# Minibinder substitutions against Odontomachus pheromone binding protein 3

The target was pheromone binding protein 3 from Odontomachus, possibly a single domain of it.

Target sequence: MKLTLLLFFTLVTYVATMGVEYEGMVESIANFLELTKDEVRPCFNMTGITQEDVMEFAQVKVDDLQTTNANIIASKMGCLMACLGEKKEIMTDARINVDKTKEIIHSMVEKQNIRLSKLPEFDQKVDSCANLVETVTYKCEVALTFVYCLCT

Starting binder: SFVALLILFLISFLRDQIKKARDGGNPEVEEILRERLPELLRIAEEEPDDPEAIFYVAEDLPERLEEVRRRQ

Folding the sequences together gives this model.
């Protein structure tokens, strides 16, 4: 709970500090996922998510997650994540490709020259988070829950 | 809990912003941002499941960058 708030507040702080606008957000995600902006931008367009939606979602407290407005923003974020996940082949419809997820994270760590301790524990976390969503049928909910699980 | 996905994104994001500051001819902003990258890399290596450590890397950045803007 506090952990989730700290993570999103940290993200909002970095984004707000840099004055990142919509195109900067698209570019940063494209660079991170090794996609082109032309591959990322349709995911933003299809969901209608804006920079303000991301910042507002990051400020939602755990106790407020059940509000109608919080659910609408969370749905947009989930659909964005699902769209990007399909582009990277992490997701097919509502299913997580666990091996592809691990492969992509390991490749990012190596290519960016990041020494990430506890990588085996992360691989185990990917397995458990994929199991958590195995009965969920809506791809946007799968994506949101999977990413949230990975971050907590 | 493991927060590796967030720290990987933040390292990538910070590198992007450092490059933008360099390419935009803003060496004071570039230096401020470059100061923070080593700590994120250390957190990834030594304590990747500590979200407070990640937060404290950036907590004073708004004040530092606004101070630079006022001097320009």
């Amino acid at each position: 709970m506090k952990l989730t708030l700290l993570l999103f507040f940290t993200l909002v702080t970095y984004v707000a500090t840099m004055g990142v606008e919509y195109e900067g957000m698209v570019e940063s995600i494209a660079n991170f996922l090794e996609l082109t902006k032309d591959e990322v931008r349709p995911c933003f367009n299809m969901t209608g998510i804006t920079q303000e939606d991301v910042m507002e979602f990051a400020q939602v407290k755990v106790d407020d997650l059940q509000t109608t407005n919080a659910n609408i923003i969370a749905s947009k974020m989930g659909c964005l994540m699902a769209c990007l996940g399909e582009k990277k082949e992490i997701m097919t419809d509502a299913r997580i490709n666990v091996d592809k997820t691990k492969e992509i994270i390991h490749s990012m760590v190596e290519k960016q020259n990041i020494r990430l301790s506890k990588l085996p524990e992360f691989d185990q976390k990917v397995d458990s988070c994929a199991n958590l969503v195995e009965t969920v049928t809506y791809k946007c909910e799968v994506a949101l829950t999977f990413v949230y699980c990975l971050c907590t | 809990s493991f927060v590796a996905l967030l720290i990987l994104f933040l390292i990538s994001f910070l590198r992007d912003q450092i490059k933008k500051a360099r390419d935009g001819g803003n060496p004071e902003v570039e230096e401020i941002l470059r100061e923070r990258l080593p700590e994120l890399l250390r957190i990834a290596e030594e304590e990747p499941d500590d979200p407070e450590a990640i937060f404290y890397v950036a907590e004073d950045l708004p004040e530092r960058l606004e101070e630079v803007r006022r001097r320009q």

All structures and binding effects described here were inferred by computation, not observed in experiments.

## Design 1

The binder carrying Phe13Ile + Val57Asp was predicted to bind less well than the incumbent, at this point the starting binder. Binder Phe13 had lain against target Tyr14, Val15, Met18, Val20 and Ser28, whereas isoleucine reached only Met18. Binder Asp57 gained a hydrogen bond to target Tyr14, which apparently could not make up for the broad aromatic surface.

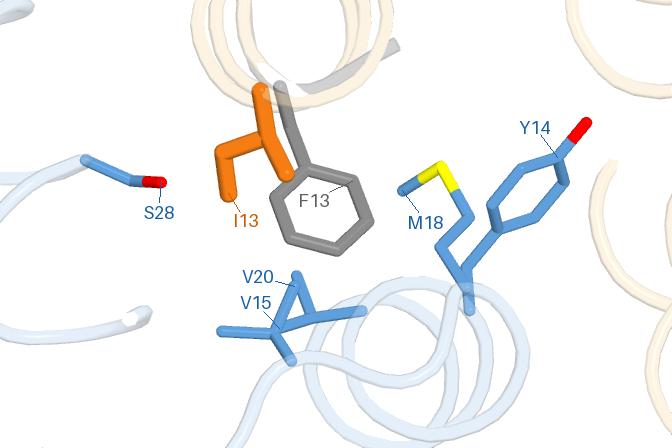
Phe13Ile, with the old side chain in gray, the new one in orange, and target Tyr14, Val15, Met18, Val20 and Ser28 in blue. Each close-up shows one of several predicted models, with close polar atoms joined by dashes; the discussion ignores those that don't recur across predictions.

## Design 2

Predicted affinity after Arg15His + Glu45Tyr + Glu52Val fell sharply. No reliable binding pose emerged. In the incumbent, Arg15 had hydrogen-bonded to the backbone of target Gln112, the Glu45 backbone had bonded to target Arg115 and Ser117, and Glu52 had touched target Leu6. Disturbing any of these could have contributed.

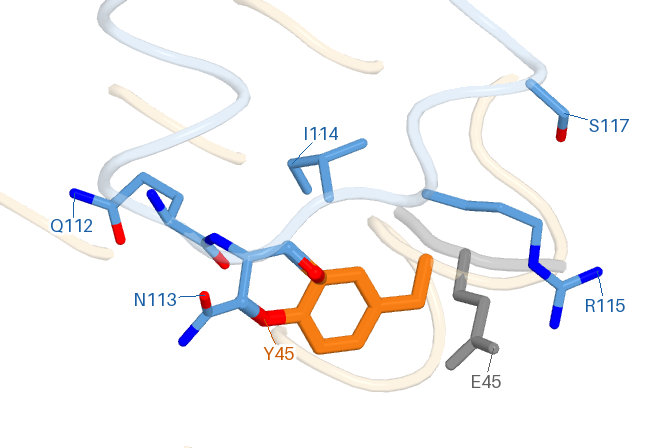
Glu45Tyr with target Gln112, Asn113, Ile114, Arg115 and Ser117.

## Design 3

The Phe9Asp + Gln17Tyr + Pro51Phe variant was expected to bind far less tightly than the incumbent. It could not be placed on the target with any certainty. Binder Phe9 had rested on target Leu11 and Phe32, Gln17 on target Met18, and Pro51 on target Leu3 and Leu7. A charged aspartate facing nonpolar side chains was a plausible cause, though it was not tested alone.

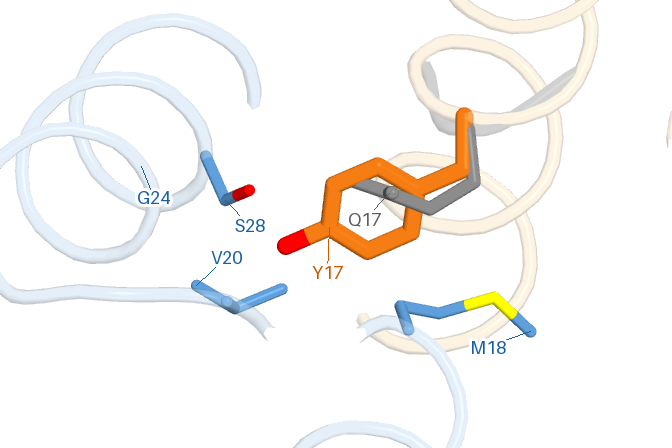
Gln17Tyr, laid onto the earlier design's pose, with target Met18, Val20, Gly24 and Ser28.

## Design 4

With Phe2Met + Leu8Phe + Phe13Glu, the binder underperformed the incumbent in modelled binding. The pose shifted, and binder Met2 reached target Ile105 and formed a backbone hydrogen bond with target Leu150. However, binder position 8 lost target Phe32 and Val109, and Glu13 kept only target Ser28. The lost nonpolar packing probably outweighed the gains.

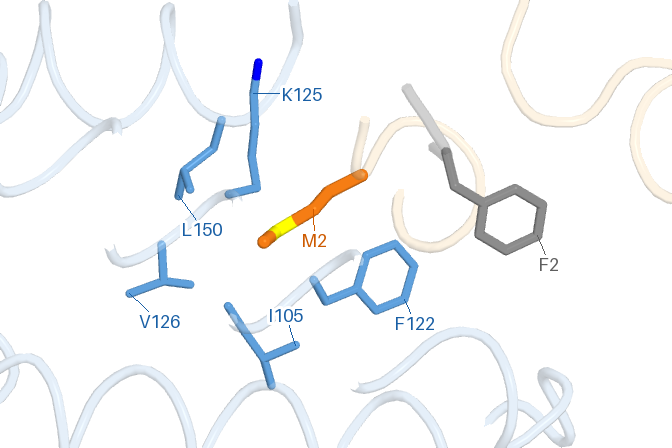
Phe2Met, the old binder laid onto the new pose, with target Ile105, Phe122, Lys125 and Leu150.

## Design 5

Computed affinity after Phe2Ser + Ala4Glu was about unchanged, and the incumbent stayed. Binder position 2 traded packing on target Lys118 and Phe122 for a backbone hydrogen bond to target Lys125. Binder Glu4 met target Leu116 and Phe122, as alanine had. The ring at position 2 therefore seemed dispensable.

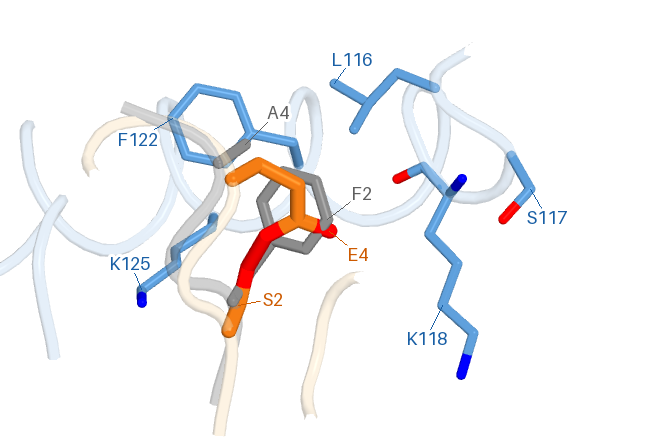
Phe2Ser + Ala4Glu with target Leu116, Lys118, Phe122 and Lys125.

## Design 6

The Ala4Ile + Leu6Pro variant was predicted to bind more tightly than the incumbent and replaced it. Binder Ile4 offered target Leu116 and Phe122 a larger nonpolar surface than alanine had, while binder position 6 switched from target Leu7 to Cys151. Proline is often tolerated near the start of a helix, where this one sat. Either substitution could have supplied the gain.

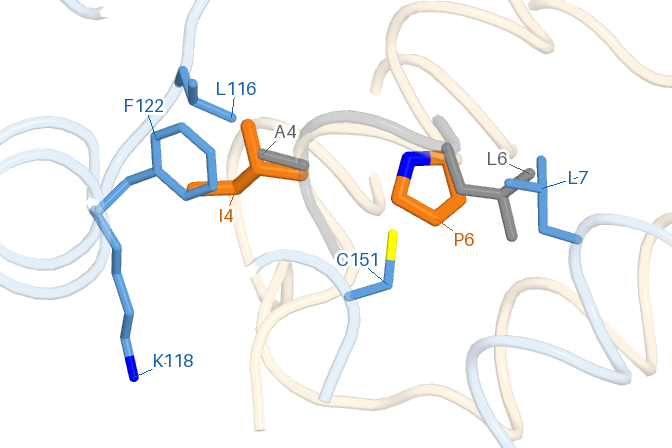
Ala4Ile + Leu6Pro with target Leu7, Leu116, Phe122 and Cys151.

## Design 7

The binder carrying Phe2Asn + Phe9Tyr + Glu47Pro outperformed the incumbent in predicted binding, and all three substitutions were carried forward. In design 6, binder Phe2 had lain against target Lys118, Glu121 and Lys125. Asn2 instead met target Phe122, Cys151 and Thr152, with a backbone-to-backbone hydrogen bond to Cys151. Binder Tyr9 kept a ring on target Phe32 and added a hydrogen bond to target Ser28. Pro47, in a binder loop, touched target Lys118, which lost its salt bridge to binder Asp49. The new hydrogen bonds may have helped, but neither was isolated.

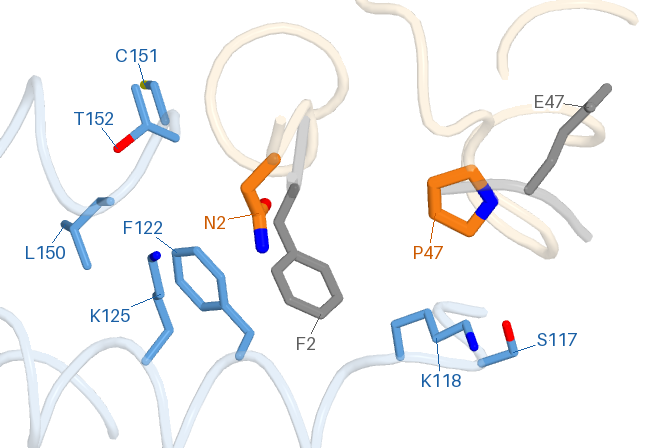
Phe2Asn + Glu47Pro with target Lys118, Phe122, Cys151 and Thr152.

## Design 8

Predicted affinity after Phe13Asp + Ile54Lys was reduced. Binder Asp13 hydrogen-bonded to target Ser28 but gave up the ring's packing on target Tyr14, Val15 and Met18. Binder Lys54 did not keep isoleucine's contact with target Leu7. As in design 4, a polar bond seemed a poor exchange for nonpolar coverage.

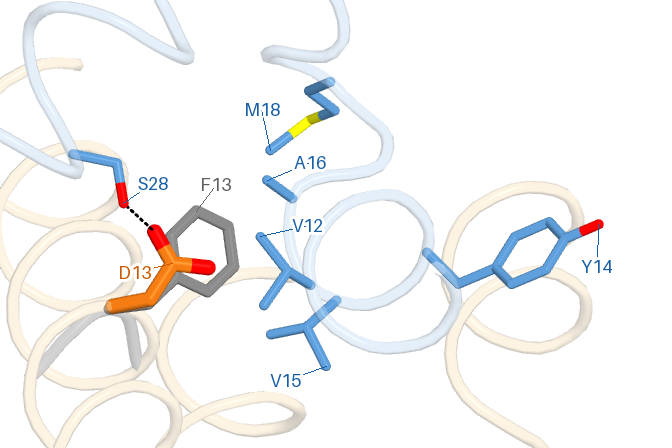
Phe13Asp with target Tyr14, Val15, Met18 and Ser28.

## Design 9

The Leu33Phe + Glu52Gln variant was expected to bind about as tightly as the incumbent, which was retained. Binder Leu33 had only grazed target Met18, and Glu52 had rested on target Leu3. Neither replacement made a lasting contact, suggesting that the original contacts contributed little.

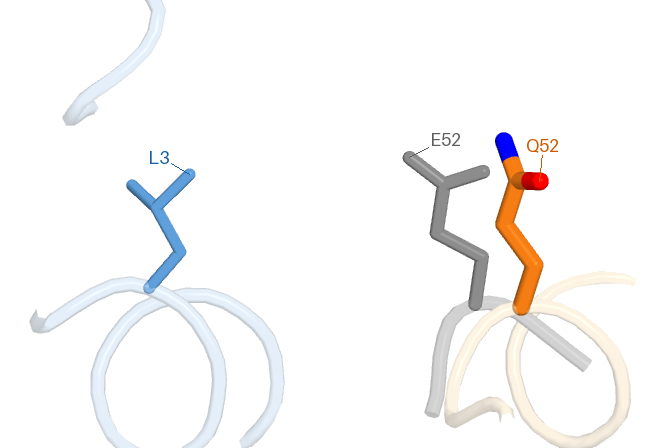
Glu52Gln with target Leu3.

## Design 10

With Tyr9Ser + Arg15His, the binder fell short of the incumbent in computed binding. Binder Ser9 still touched target Leu11 and Phe32 but lost the bond to target Ser28, presumably for lack of reach. Binder His15 hydrogen-bonded to target Gln112, though no longer to its backbone as arginine had. Either shortened side chain could have been responsible.

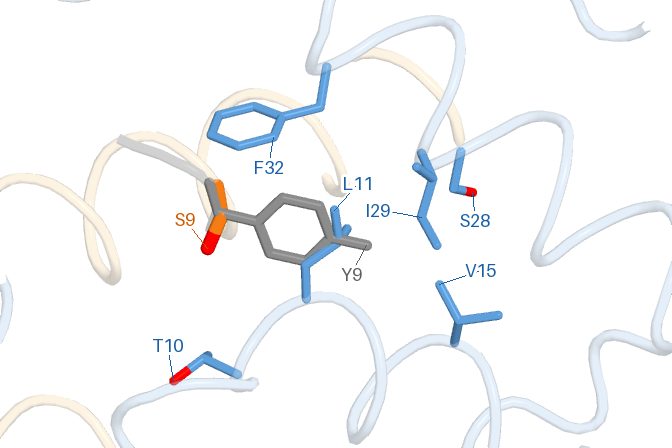
Tyr9Ser with target Leu11, Ser28 and Phe32.

## Design 11

Modelled affinity after Ile4Arg + Pro51Leu + Glu52Asp was greatly reduced. Binder Ile4 had packed against target Lys118 and Phe122, Pro51 against target Leu7, and Glu52 against target Leu3. All three replacements made only glancing contact, and binder Leu8 lost target Ile105 and Ile114. Arginine's positive charge may have been unwelcome near the target's lysines.

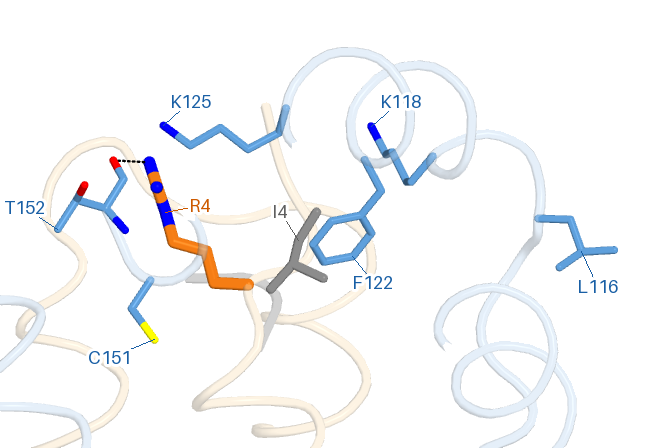
Ile4Arg with target Leu116, Lys118, Phe122 and Lys125.

## Design 12

The Leu10Phe + Glu52Leu variant was predicted to bind roughly as tightly as the incumbent and was not adopted. Binder Phe10 met target Leu11 just as leucine had, so the larger ring found no new partner. Binder position 52 left target Leu3 and merely brushed Leu7, again behaving like a peripheral site.

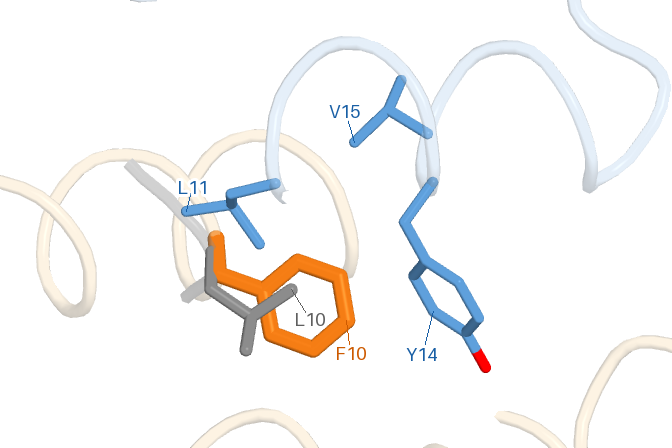
Leu10Phe with target Leu11, Tyr14 and Val15.

## Design 13

The binder carrying Asn2Leu + Ser12Leu + Leu61Tyr trailed the incumbent in predicted binding. Binder Leu2 lay against target Lys118, Glu121, Phe122 and Lys125, without the backbone bond to target Cys151. Binder Leu12 kept target Phe32 and added Met108 and Gln112, while binder position 61 moved from target Tyr14 to Met18. The lost bond possibly mattered more than the added packing.

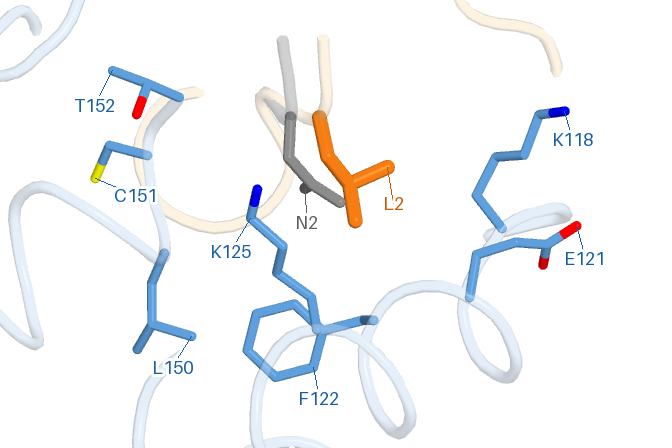
Asn2Leu with target Lys118, Glu121, Phe122, Lys125 and Cys151.

## Design 14

Computed affinity after Ile4Leu + Phe13Ile was lower. In a shifted pose, binder Leu4 kept target Phe122 and exchanged Lys118 for Leu116. Binder Ile13 touched target Val15 and Ala16 but lost Tyr14, Met18 and Ser28, and binder Leu8 came away from target Ile105 and Ile114. As in design 1, a branched side chain seemed unable to stand in for the flat ring.

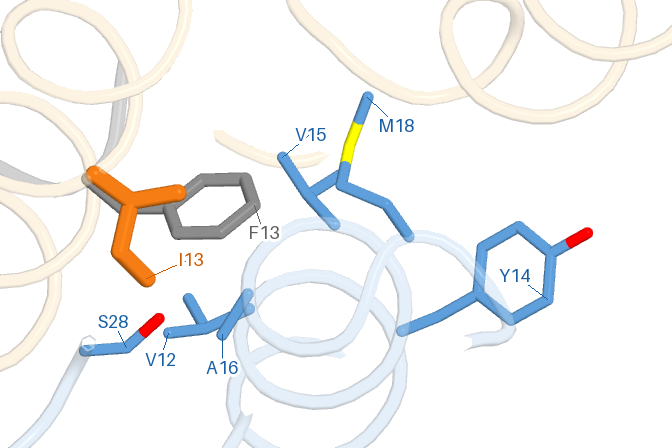
Phe13Ile with target Tyr14, Val15, Ala16, Met18 and Ser28.

## Design 15

The Asn2Leu + Ala44Phe variant was expected to bind much less tightly than the incumbent. Binder Leu2 lost the backbone bond to target Cys151 and only skimmed that region. Binder Ala44 had sat lightly beside the target loop from Ile114 to Ser117. Phe44 pressed on target Ile114 while binder Leu8 lost both that residue and target Ile105, suggesting that the bulky ring crowded the first helix away.

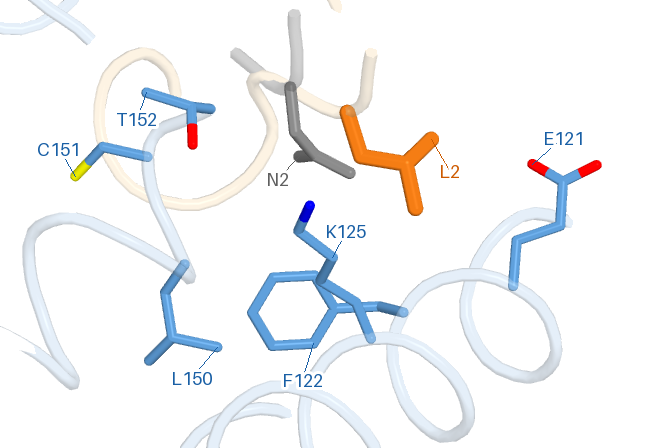
Asn2Leu with target Phe122, Lys125, Leu150, Cys151 and Thr152.

## Design 16

With Ile4Phe + Tyr9Ile, the binder was predicted to bind less well than the incumbent. Binder Phe4 kept target Phe122 and reached Val109 and Leu119 in place of Lys118. Binder Ile9 held target Phe32 but lost Leu11 and, lacking a hydroxyl, the bond to Ser28. A backbone bond between binder Glu45 and target Ser117 also disappeared, so the cost may have extended beyond the substituted sites.

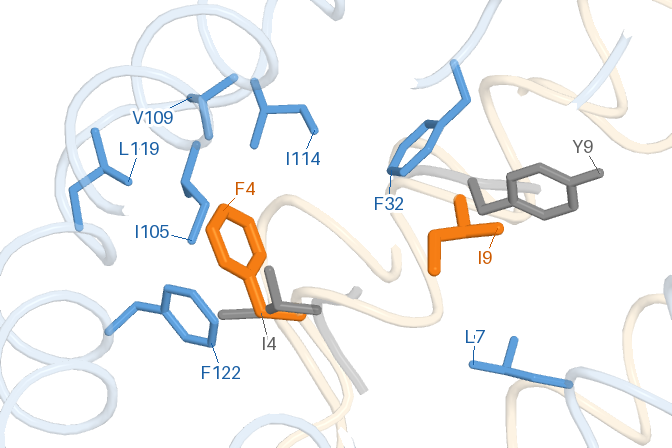
Ile4Phe + Tyr9Ile with target Phe32, Val109, Leu119 and Phe122.

## Design 17

Predicted affinity after Asn2Met + Leu8Ile + Ala44Gln dropped steeply. The pose moved, and the backbone of binder Met2 bonded to target Leu150 instead of Cys151. Binder Leu8 had nestled among target Phe32, Ile105, Val109, Ile114 and Leu116, whereas Ile8 met Met108, Gln112 and Ile114. Binder Gln44 also leaned on target Gln112 and Ile114. Together, the changes appeared to unseat the first helix from its nonpolar site.

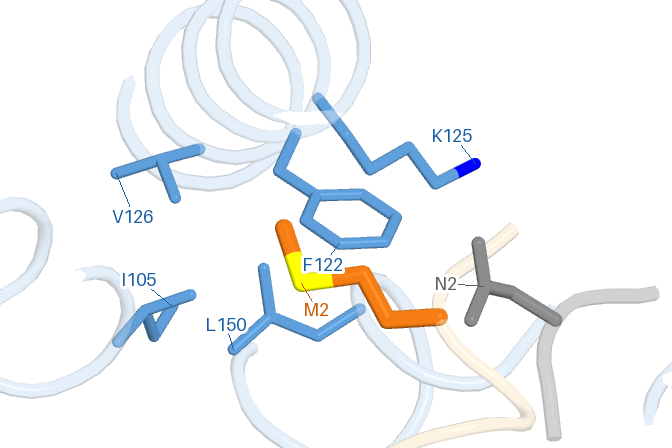
Asn2Met, the old binder laid onto the new pose, with target Ile105, Phe122, Lys125 and Leu150.

## Design 18

The Leu10Ala + Pro62Ala variant was computed to bind more tightly than the incumbent and took its place. Binder Leu10 had touched target Leu11, and Pro62 had touched target Tyr14 and Thr17. Neither alanine made a persistent contact, and binder Phe13 lost target Met18, so the contacts did not explain the gain. Removing a proline from within the third helix may have steadied the fold.

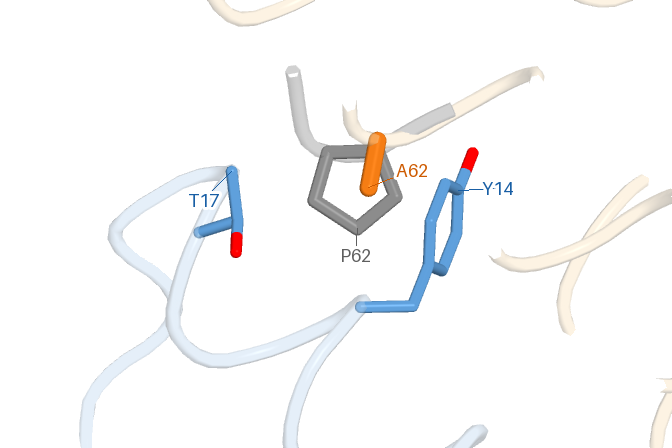
Pro62Ala with target Tyr14 and Thr17.

## Design 19

The binder carrying Ala10Thr + Phe55Val + Arg69Glu fell far behind the incumbent in modelled binding. Binder Thr10 and Val55 picked up contacts with target Leu11 and Leu7, respectively, while binder position 69 still only grazed target Thr17. The pose shifted, however: binder Asn2 lost target Phe122 and its bond to Cys151, and binder Leu8 lost target Ile105. The new contacts apparently came at the expense of more useful ones.

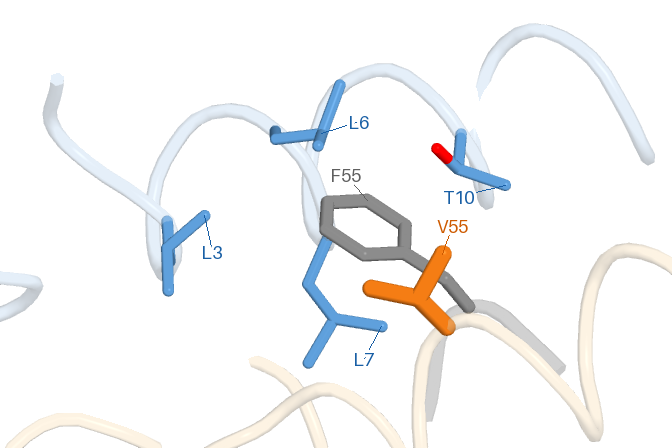
Phe55Val with target Leu3, Leu6, Leu7 and Thr10.

## The final binder and what the predictions favored

Design 18 was the best overall and was predicted to bind far better than the starting binder. It carried Phe2Asn + Ala4Ile + Leu6Pro + Phe9Tyr + Leu10Ala + Glu47Pro + Pro62Ala.

Final binder: SNVILPILYAISFLRDQIKKARDGGNPEVEEILRERLPELLRIAEEPPDDPEAIFYVAEDLAERLEEVRRRQ

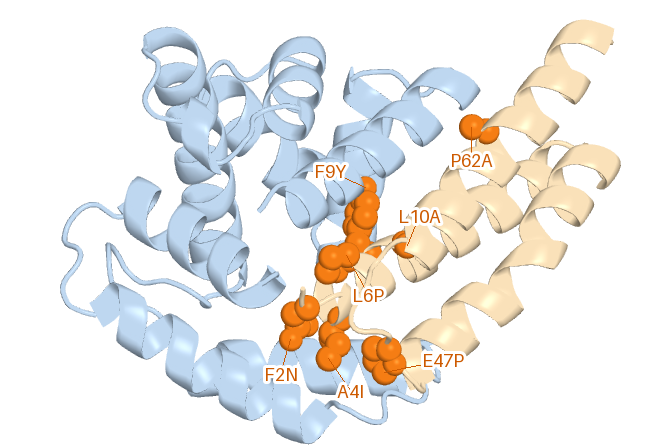
The whole final complex, with the target in pale blue, the binder in pale orange and the side chains that differ from the start as orange spheres.

Substitutions always came in groups, so preferences at single positions remained inferences. The predictions favored an interface carried mainly by the binder's first helix and the loop before it. Its nonpolar side used Ile4 against target Leu116 and Phe122, Leu5 and Pro6 against target Cys151, and Leu8 among target Ile105, Met108, Val109 and Ile114. Aromatic rings were preferred at binder positions 9 and 13, with tyrosine bridging target Phe32 and Ser28, and phenylalanine covering target Tyr14 and Ser28.

Polar contacts flanked this packing. The favored binder had a small polar Asn2 whose backbone bonded to target Cys151, a long Arg15 reaching the backbone of target Gln112, Asp16 bonded to target Asn31, and Lys20 paired with target Glu27, although the last two were never varied. From the second helix, binder Glu45 held target Arg115 and Ser117 through backbone bonds and formed a salt bridge with Arg115.

The predictions argued against acidic or branched replacements for binder Phe13, removing the ring at position 9, replacing Leu8 or Arg15, exchanging Asn2 for leucine or methionine, exchanging Ile4 for arginine, leucine or phenylalanine, and enlarging Ala44. They favored keeping the first helix seated over adding contacts at the edges, since every design that shifted the pose was predicted to bind less well.